# Design review: a nanobody against an Entamoeba CBM20 domain-containing protein

The starting design is a 115-residue nanobody that rests its CDR2 and CDR3 loops against a CBM20 domain-containing protein from Entamoeba.

Starting design: QLQLVESGGGLVQAGGSMRLSCAASRNIDSYVVGWHRQAPGKQRELVAKIYDEDTYYADSVKGRFTISRDNTKNTVYLQMNSLKVEDTAVYYCAANRPGSSDAYWGQGTQVTVSS

Target: MVHIVFVIDYKTHPGQVIRVCGSSKELGNWTEGYTMTYKDGKCIAEVDISTIPFEYKFQVYNCDGHFVEQWESCENRLFILCKQADEIVIESVWNYPDGTKITAKRAKIVKSTIKKSCSQEFADL

Computed backbone of the complex, before any changes:
């Protein structure tokens, strides 16, 4: 189980929220979305995810009409767990997966205390 | 590509039940399949979705409608119970890959609920 903090800078209008959707049960296994909270100019969701790797994607959801207004137009995003992380912060850019910044935090792990953000994909060695 | 054909619609009295079928031209295990409906003069709205073992229902149909699928027949069902006049609509089946906005649609089946 890994604590994930999803962050995306998206300016919603009244009546809109951002949801994060994905292949894990905690993200609704593509049938529902996890509603993000607008805080300090960004959309944020904190989710404990048990199944890694997982795919995810952001959508604009209309709260008044209860429908998906828009998905991201990029390919589905993929997360692969980096070792030695108690919390992962994923800072995403709408429609731009290459701009994603991942920061790994550990409560108490060995001297390699300075673990950088995890940026590896499945196919990386 | 993928073709979807809805069937099972018709006329039913309020309080009655009806089952819709969505038959796919090929395997749909890897698709998110949903039922949508459109009443005259209204926007099309999502009713229910199924993917693998997970389901979603609109609040207006929770407890009355059940989505299910039979992968051996490439068919998805919508069991509609306790039907109300406001359930009157054309019901459409749609299928899309997870995370994709591109969907295949059926031609729809009319459901009419009379009091």
């Amino acid at each position: 189980m890994v604590h994930i903090v999803f962050v995306i800078d998206y300016k919603t209008h009244p009546g809109q929220v951002i949801r994060v959707c994905g292949s894990s049960k905690e993200l609704g296994n593509w049938t529902e979305g996890y509603t993000m909270t607008y805080k300090d100019g960004k959309c944020i969701a904190e989710v404990d995810i048990s199944t890694i790797p997982f795919e995810y994607k952001f959508q604009v959801y209309n709260c008044d009409g209860h429908f998906v207004e828009q998905w991201e137009s990029c390919e589905n995003r993929l997360f692969i767990l980096c070792k030695q992380a108690d919390e992962i912060v994923i800072e995403s850019v709408w429609n731009y997966p290459d701009g994603t910044k991942i920061t790994a935090k550990r409560a108490k792990i060995v001297k390699s205390t300075i673990k950088k953000s995890c940026s590896q994909e499945f196919a990386d060695l | 590509q993928l073709q979807l054909v809805e069937s099972g619609g018709g006329l039913v009295q309020a309080g009655g039940s009806m089952r819709l079928s969505c038959a796919a031209s090929r395997n749909i295990d890897s698709y998110v399949v949903g039922w949508h409906r459109q009443a005259p003069g209204k926007q099309r709205e999502l009713v229910a979705k199924i993917y693998d073992e997970d389901t979603y229902y609109a609040d207006s149909v929770k407890g009355r409608f059940t989505i299910s699928r039979d992968n051996t027949k490439n068919t998805v069902y919508l069991q509609m119970n306790s039907l109300k006049v406001e359930d009157t609509a054309v019901y459409y089946c749609a299928a899309n890959r997870p995370g994709s906005s591109d969907a295949y649609w059926g031609q729809g089946t009319q459901v009419t609920v009379s009091s």

Numbering runs sequentially along each chain and follows no antibody scheme. In the binder's CDR2, Y51 lies against target N29 and W30, D54 touches and hydrogen-bonds to target N29, and Y56 covers target T31 and E32. In CDR3, P98 rests on target W30 and makes a backbone hydrogen bond to target N76, while G99 makes one to target K57.

All structures, and every verdict on whether binding improves, weakens or holds, are computed rather than measured.

## 1. D54->Q

Scoring D54->Q predicts far poorer binding than the start, which remains the working design. The CDR2 aspartate hydrogen-bonds to target N29, whereas the glutamine variant has no reliable bound arrangement. Glutamine is neutral and one carbon longer, and that extra length may fit badly beside N29.

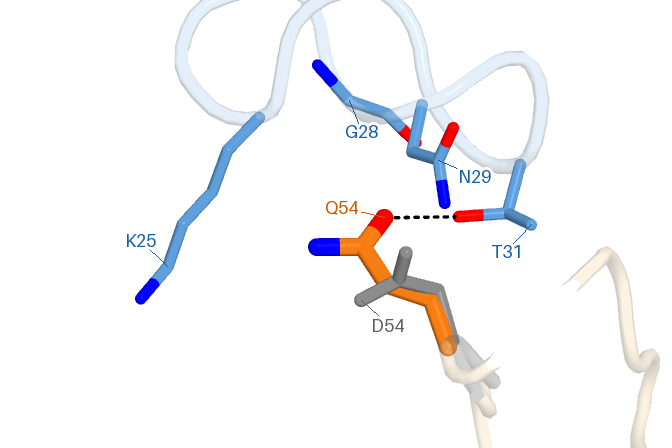
D54->Q is shown with the old side chain in gray, the new one in orange, and target K25, G28, N29 and T31 in blue. Here and below, any dashes link polar atoms that lie close in one sampled model; the description keeps to bonds found in a majority of the models.

## 2. V32->I

For the V32->I variant, predicted affinity falls sharply relative to the working design. Binder V32, in CDR1, only grazes target W30, and with isoleucine the nanobody cannot be placed with confidence. The added carbon may crowd W30 or disturb the binder's own packing, but so slight a contact does not explain the loss.

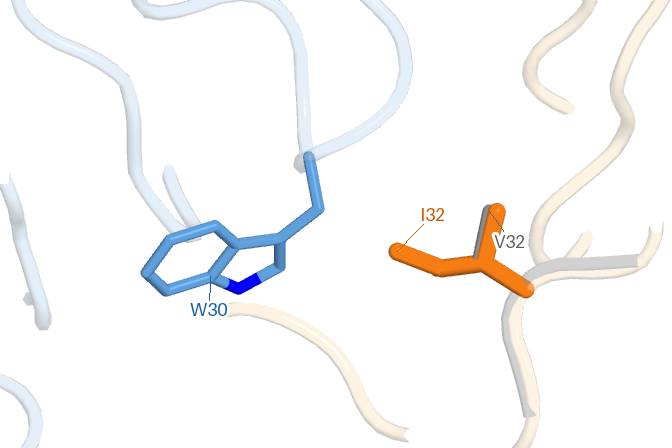
V32->I is laid onto the earlier design's pose, beside target W30.

## 3. G99->K

Against the target, the G99->K form is predicted to perform far worse than the working design. Glycine's backbone bonds to target K57, and no dependable complex emerges with lysine. Repulsion between the two lysines could contribute, though simply adding a side chain may be enough to upset this part of CDR3.

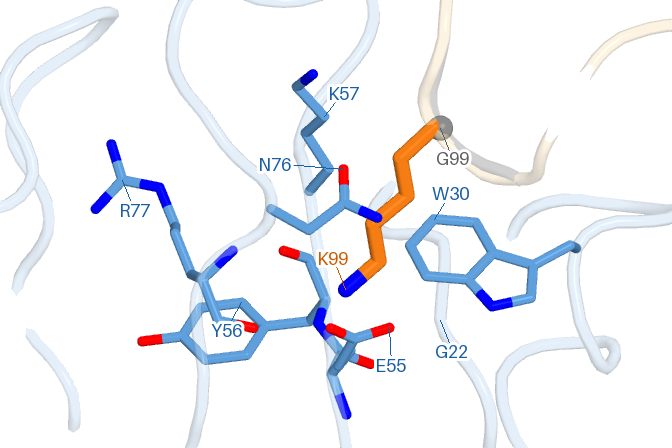
G99->K is overlaid on the earlier pose, with target residues including W30, E55, K57 and N76.

## 4. S101->F

The S101->F variant is expected to bind much less avidly than the working design. The small CDR3 serine brushes target W71. Phenylalanine could in principle stack on a tryptophan, yet the variant finds no convincing fit, suggesting that a large nonpolar ring is unsuitable here.

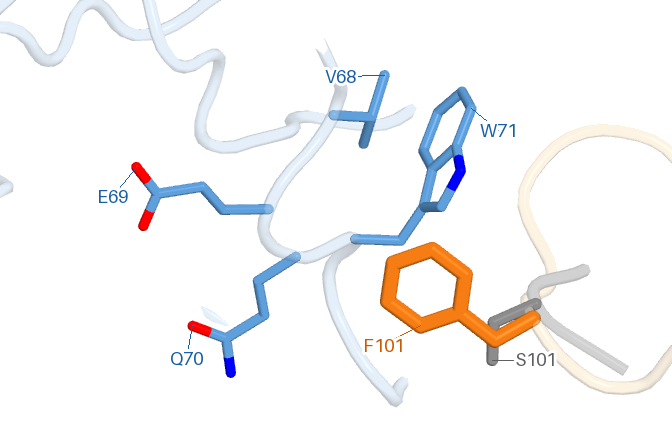
S101->F appears with target V68, E69, Q70 and W71.

## 5. S101->T

With S101->T on the binder, computed affinity is greatly decreased relative to the working design. Serine's light touch on target W71 gives way to an uncertain placement of the nanobody. Threonine retains the hydroxyl, so the likelier cause is its methyl branch next to the backbone.

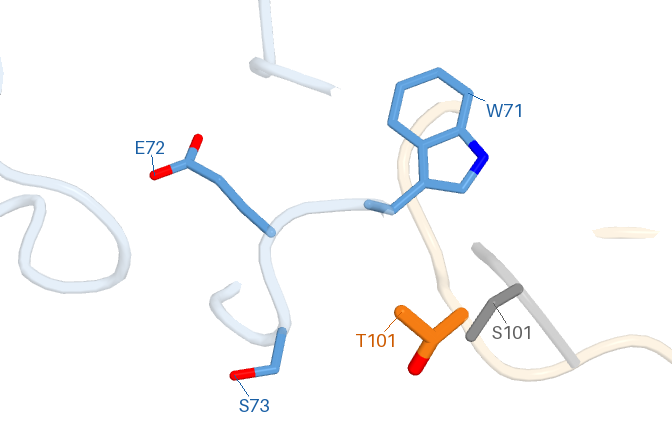
S101->T is shown alongside target W71, E72 and S73.

## 6. P98->V

Modelling P98->V suggests far poorer binding than the working design. Proline lies against target W30 and bonds through its backbone to target N76, while the valine variant yields no trustworthy interface. Both residues are nonpolar, so proline's ring shape and its restraint on CDR3 probably matter.

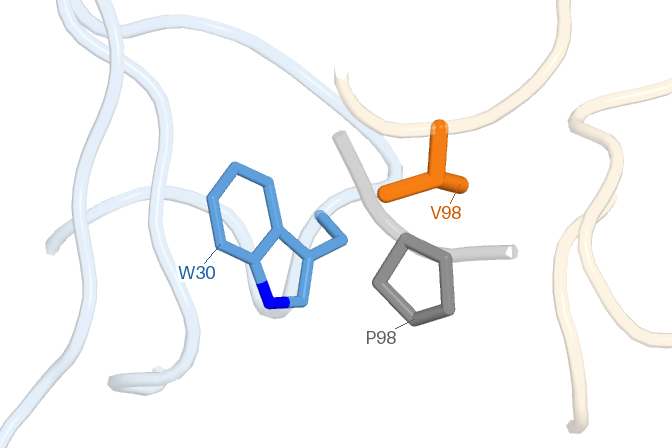
P98->V is shown next to target W30.

## 7. G99->S

For the G99->S variant, modelled affinity drops far below that of the working design. The backbone bond to target K57 can no longer be assigned, because the whole placement is doubtful. Serine is small and uncharged, which points to a lack of room or to backbone angles that only glycine adopts easily.

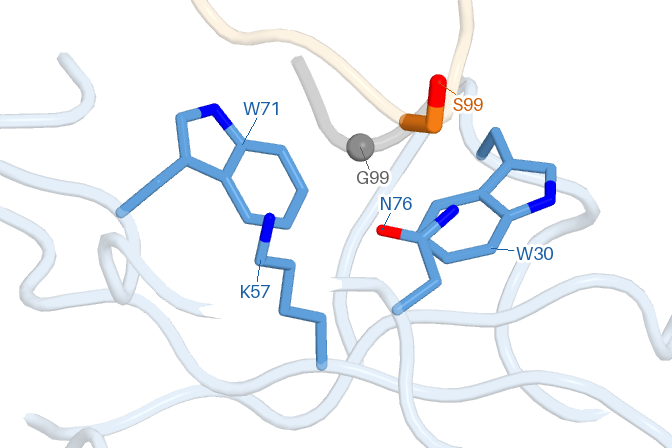
G99->S is superimposed on the earlier pose among target W30, K57, W71 and N76.

## 8. S101->V

The S101->V form is predicted to fare much worse against the target than the working design. Serine sits at the edge of target W71, and valine leaves the binder without a settled position. Valine branches as threonine does, strengthening the inference that this shape is unwelcome here.

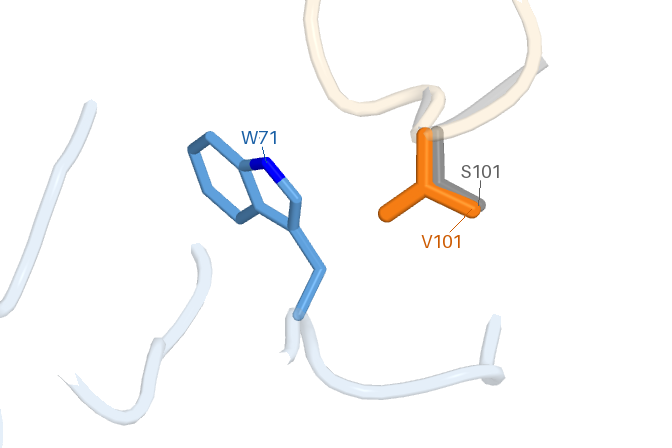
S101->V is laid onto the earlier pose, near target W71.

## 9. D52->N

The D52->N variant is expected to bind far less tightly than the working design. Binder D52, in CDR2, makes only marginal contact with target N29, yet the asparagine variant has no credible docked structure. The contacts leave this unexplained. The replacement preserves size and removes charge, so that charge may help organize the loop.

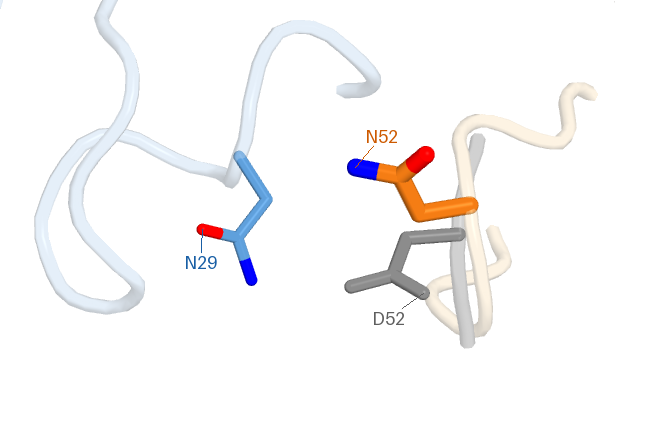
D52->N appears beside target N29.

## 10. Y56->H

With Y56->H on the binder, predicted affinity is increased, and this variant becomes the working design. Histidine keeps tyrosine's contacts with target T31 and E32 and adds a hydrogen bond to E32. The smaller ring carries nitrogens that can donate to a carboxylate, which plausibly accounts for the gain.

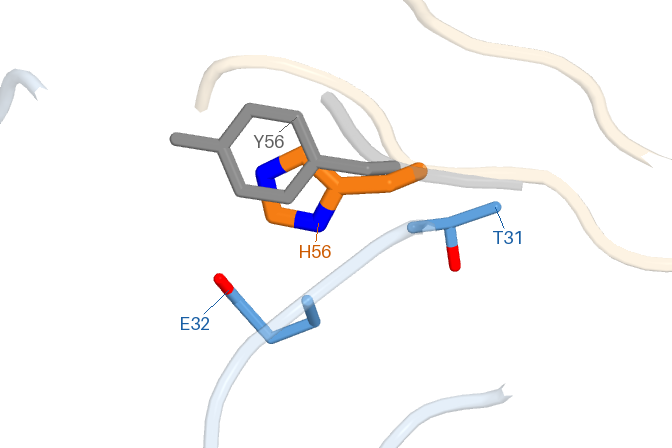
Y56->H is shown with target T31 and E32.

## 11. P98->N

Scoring P98->N predicts far weaker binding than the working design, which now carries H56. Proline's contacts with target W30 and N76 give way to an unreliable complex. Polar asparagine, like nonpolar valine, lacks the ring that may both shape the loop and fit the tryptophan.

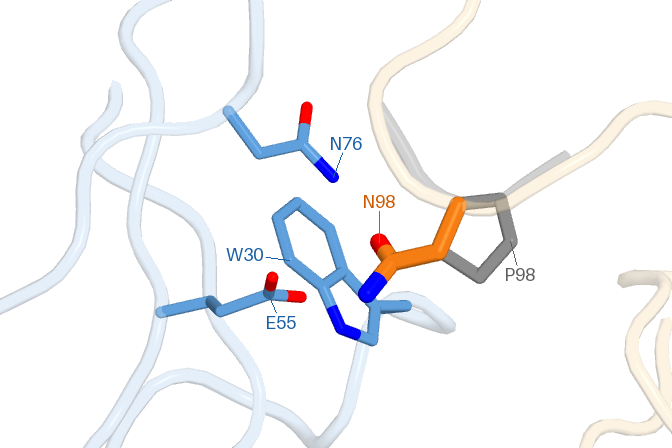
P98->N is overlaid on the earlier pose, with target W30, E55 and N76.

## 12. G99->T

For the G99->T variant, computed affinity falls steeply relative to the working design. Glycine offers its backbone to target K57, whereas threonine produces no well-defined binding mode. A branched side chain would aggravate either the crowding or the backbone strain inferred for serine.

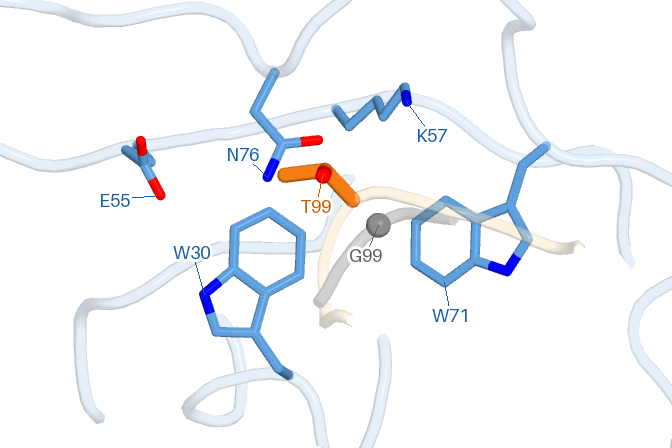
G99->T is placed on the earlier pose among target W30, E55, K57, W71 and N76.

## 13. D54->A

Against the target, the D54->A form is predicted to perform better than the working design, and A54 is carried forward with H56. Alanine still touches target N29 but gives up the hydrogen bond, and binder Y51 also loses its packing against N29.

Lost contacts alone do not explain an improvement. Stripping water from aspartate may cost more than its bond repays, and alanine would avoid that cost without glutamine's length. Glutamine was tested before H56 was present, however, so the comparison is imperfect.

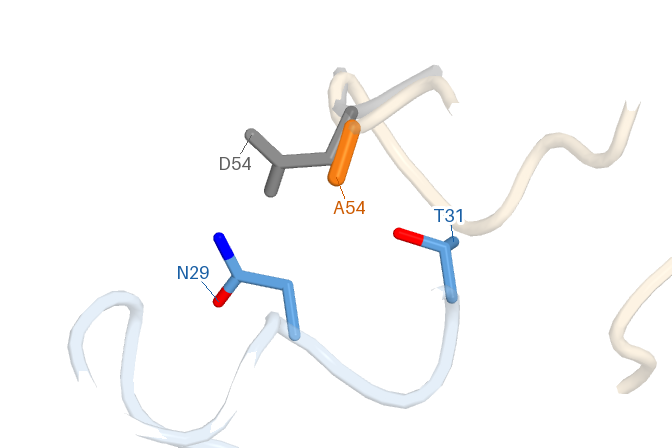
D54->A appears with target N29 and T31.

## 14. H56->P

The H56->P variant is expected to bind less avidly than the working design, so histidine stays. Proline still lies against target T31 and E32 but cannot donate the hydrogen bond to E32. Binder Y51 regains its packing against target N29 and adds a backbone hydrogen bond to it, without making up the difference. This supports a role for the E32 bond, although proline may also alter the backbone.

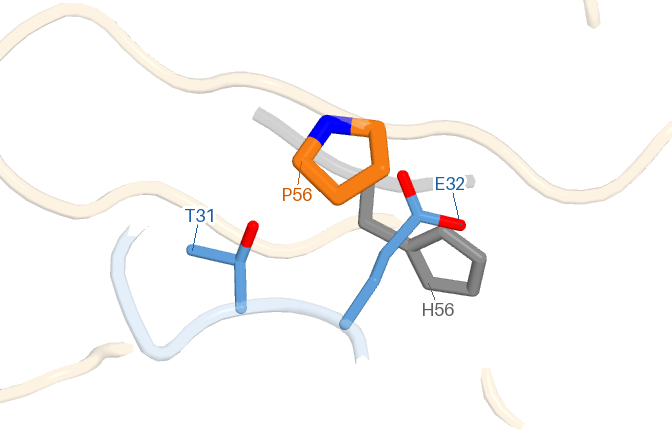
H56->P is shown beside target T31 and E32.

## 15. S101->N

With S101->N on the binder, modelled affinity is increased, and N101 joins A54 and H56 in the working design. Where serine only skims target W71, asparagine packs against it and hydrogen-bonds to its backbone. The amide seems to provide polar reach without phenylalanine's bulk or the early branching of threonine and valine, though those three were tested on the starting design.

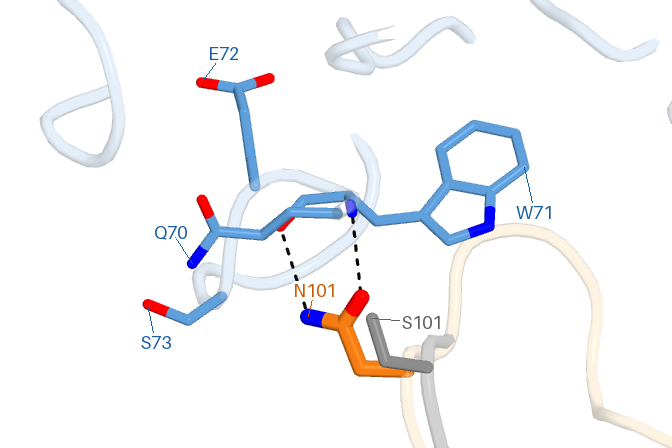
S101->N appears with target Q70, W71, E72 and S73.

## 16. G99->P

Modelling G99->P suggests much poorer binding than the working design. Glycine bonds to target K57, while the proline variant cannot be docked reliably. Proline restricts backbone angles and removes the backbone NH, so it probably cannot reproduce glycine's geometry.

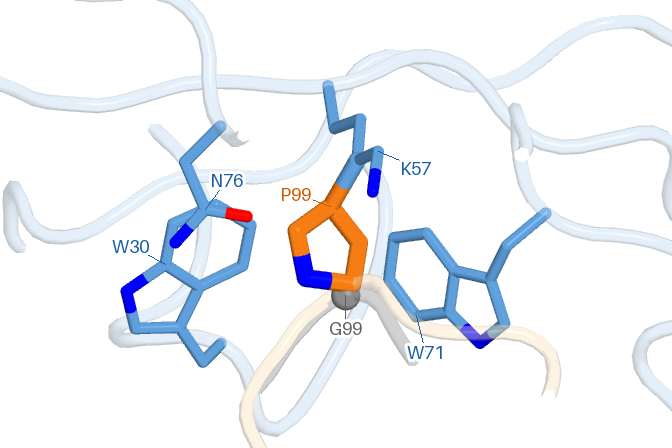
G99->P is shown among target W30, K57, W71 and N76.

## 17. G99->F

For the G99->F variant, predicted affinity falls far below that of the working design, which is retained. The arrangement that bonds glycine to target K57 again has no convincing counterpart. An aromatic ring fares like the charged, polar and cyclic replacements, implying that the difficulty lies in having a side chain at all.

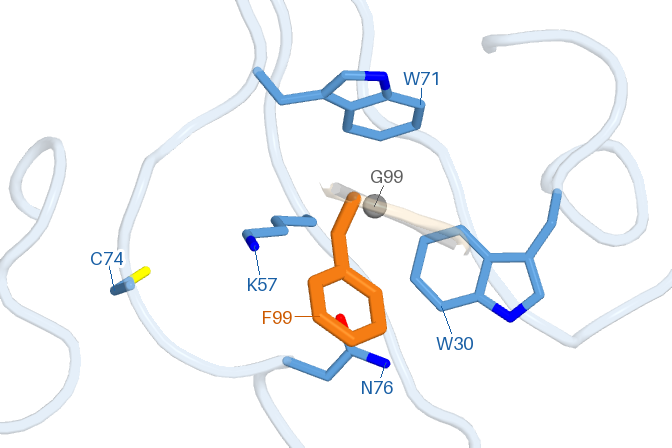
G99->F appears with target W30, K57, W71, C74 and N76.

## The best design and what the target favors

The best design combines D54->A, Y56->H and S101->N. It is predicted to bind far better than the start, and its interface is modelled with confidence.

Final design: QLQLVESGGGLVQAGGSMRLSCAASRNIDSYVVGWHRQAPGKQRELVAKIYDEATHYADSVKGRFTISRDNTKNTVYLQMNSLKVEDTAVYYCAANRPGSNDAYWGQGTQVTVSS

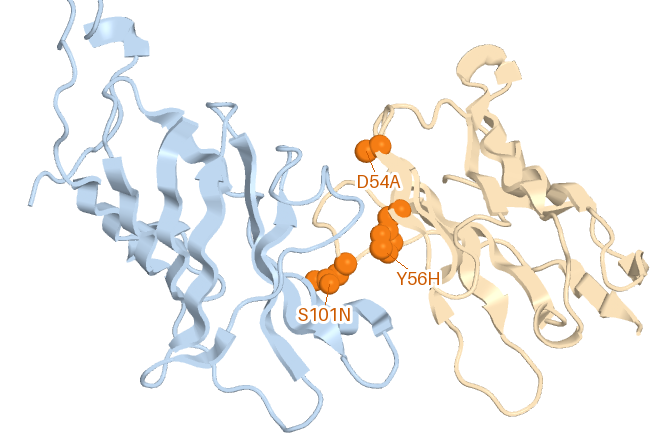
The whole final complex is shown with the target in pale blue, the binder in pale orange, and the side chains that differ from the start as orange spheres.

The predictions favor a CDR2 that covers the target loop from N29 to E32. Binder position 54 does best with a small alanine against target N29, and position 56 with a histidine that both packs and hydrogen-bonds to target E32. Binder K49 and Y51 rest on target T31 and W30 respectively, though neither was varied.

In CDR3, they favor proline at 98 against target W30 and N76, glycine at 99 for the backbone bond to target K57, and asparagine at 101 to reach the backbone of target W71.

They argue against adding a side chain at binder position 99, giving up the ring at 98, placing bulky or beta-branched residues at 101, or using glutamine at 54 or proline at 56. Binder V32 and D52 are also best kept: they hardly contact the target, yet a conservative replacement of either sharply lowers predicted binding.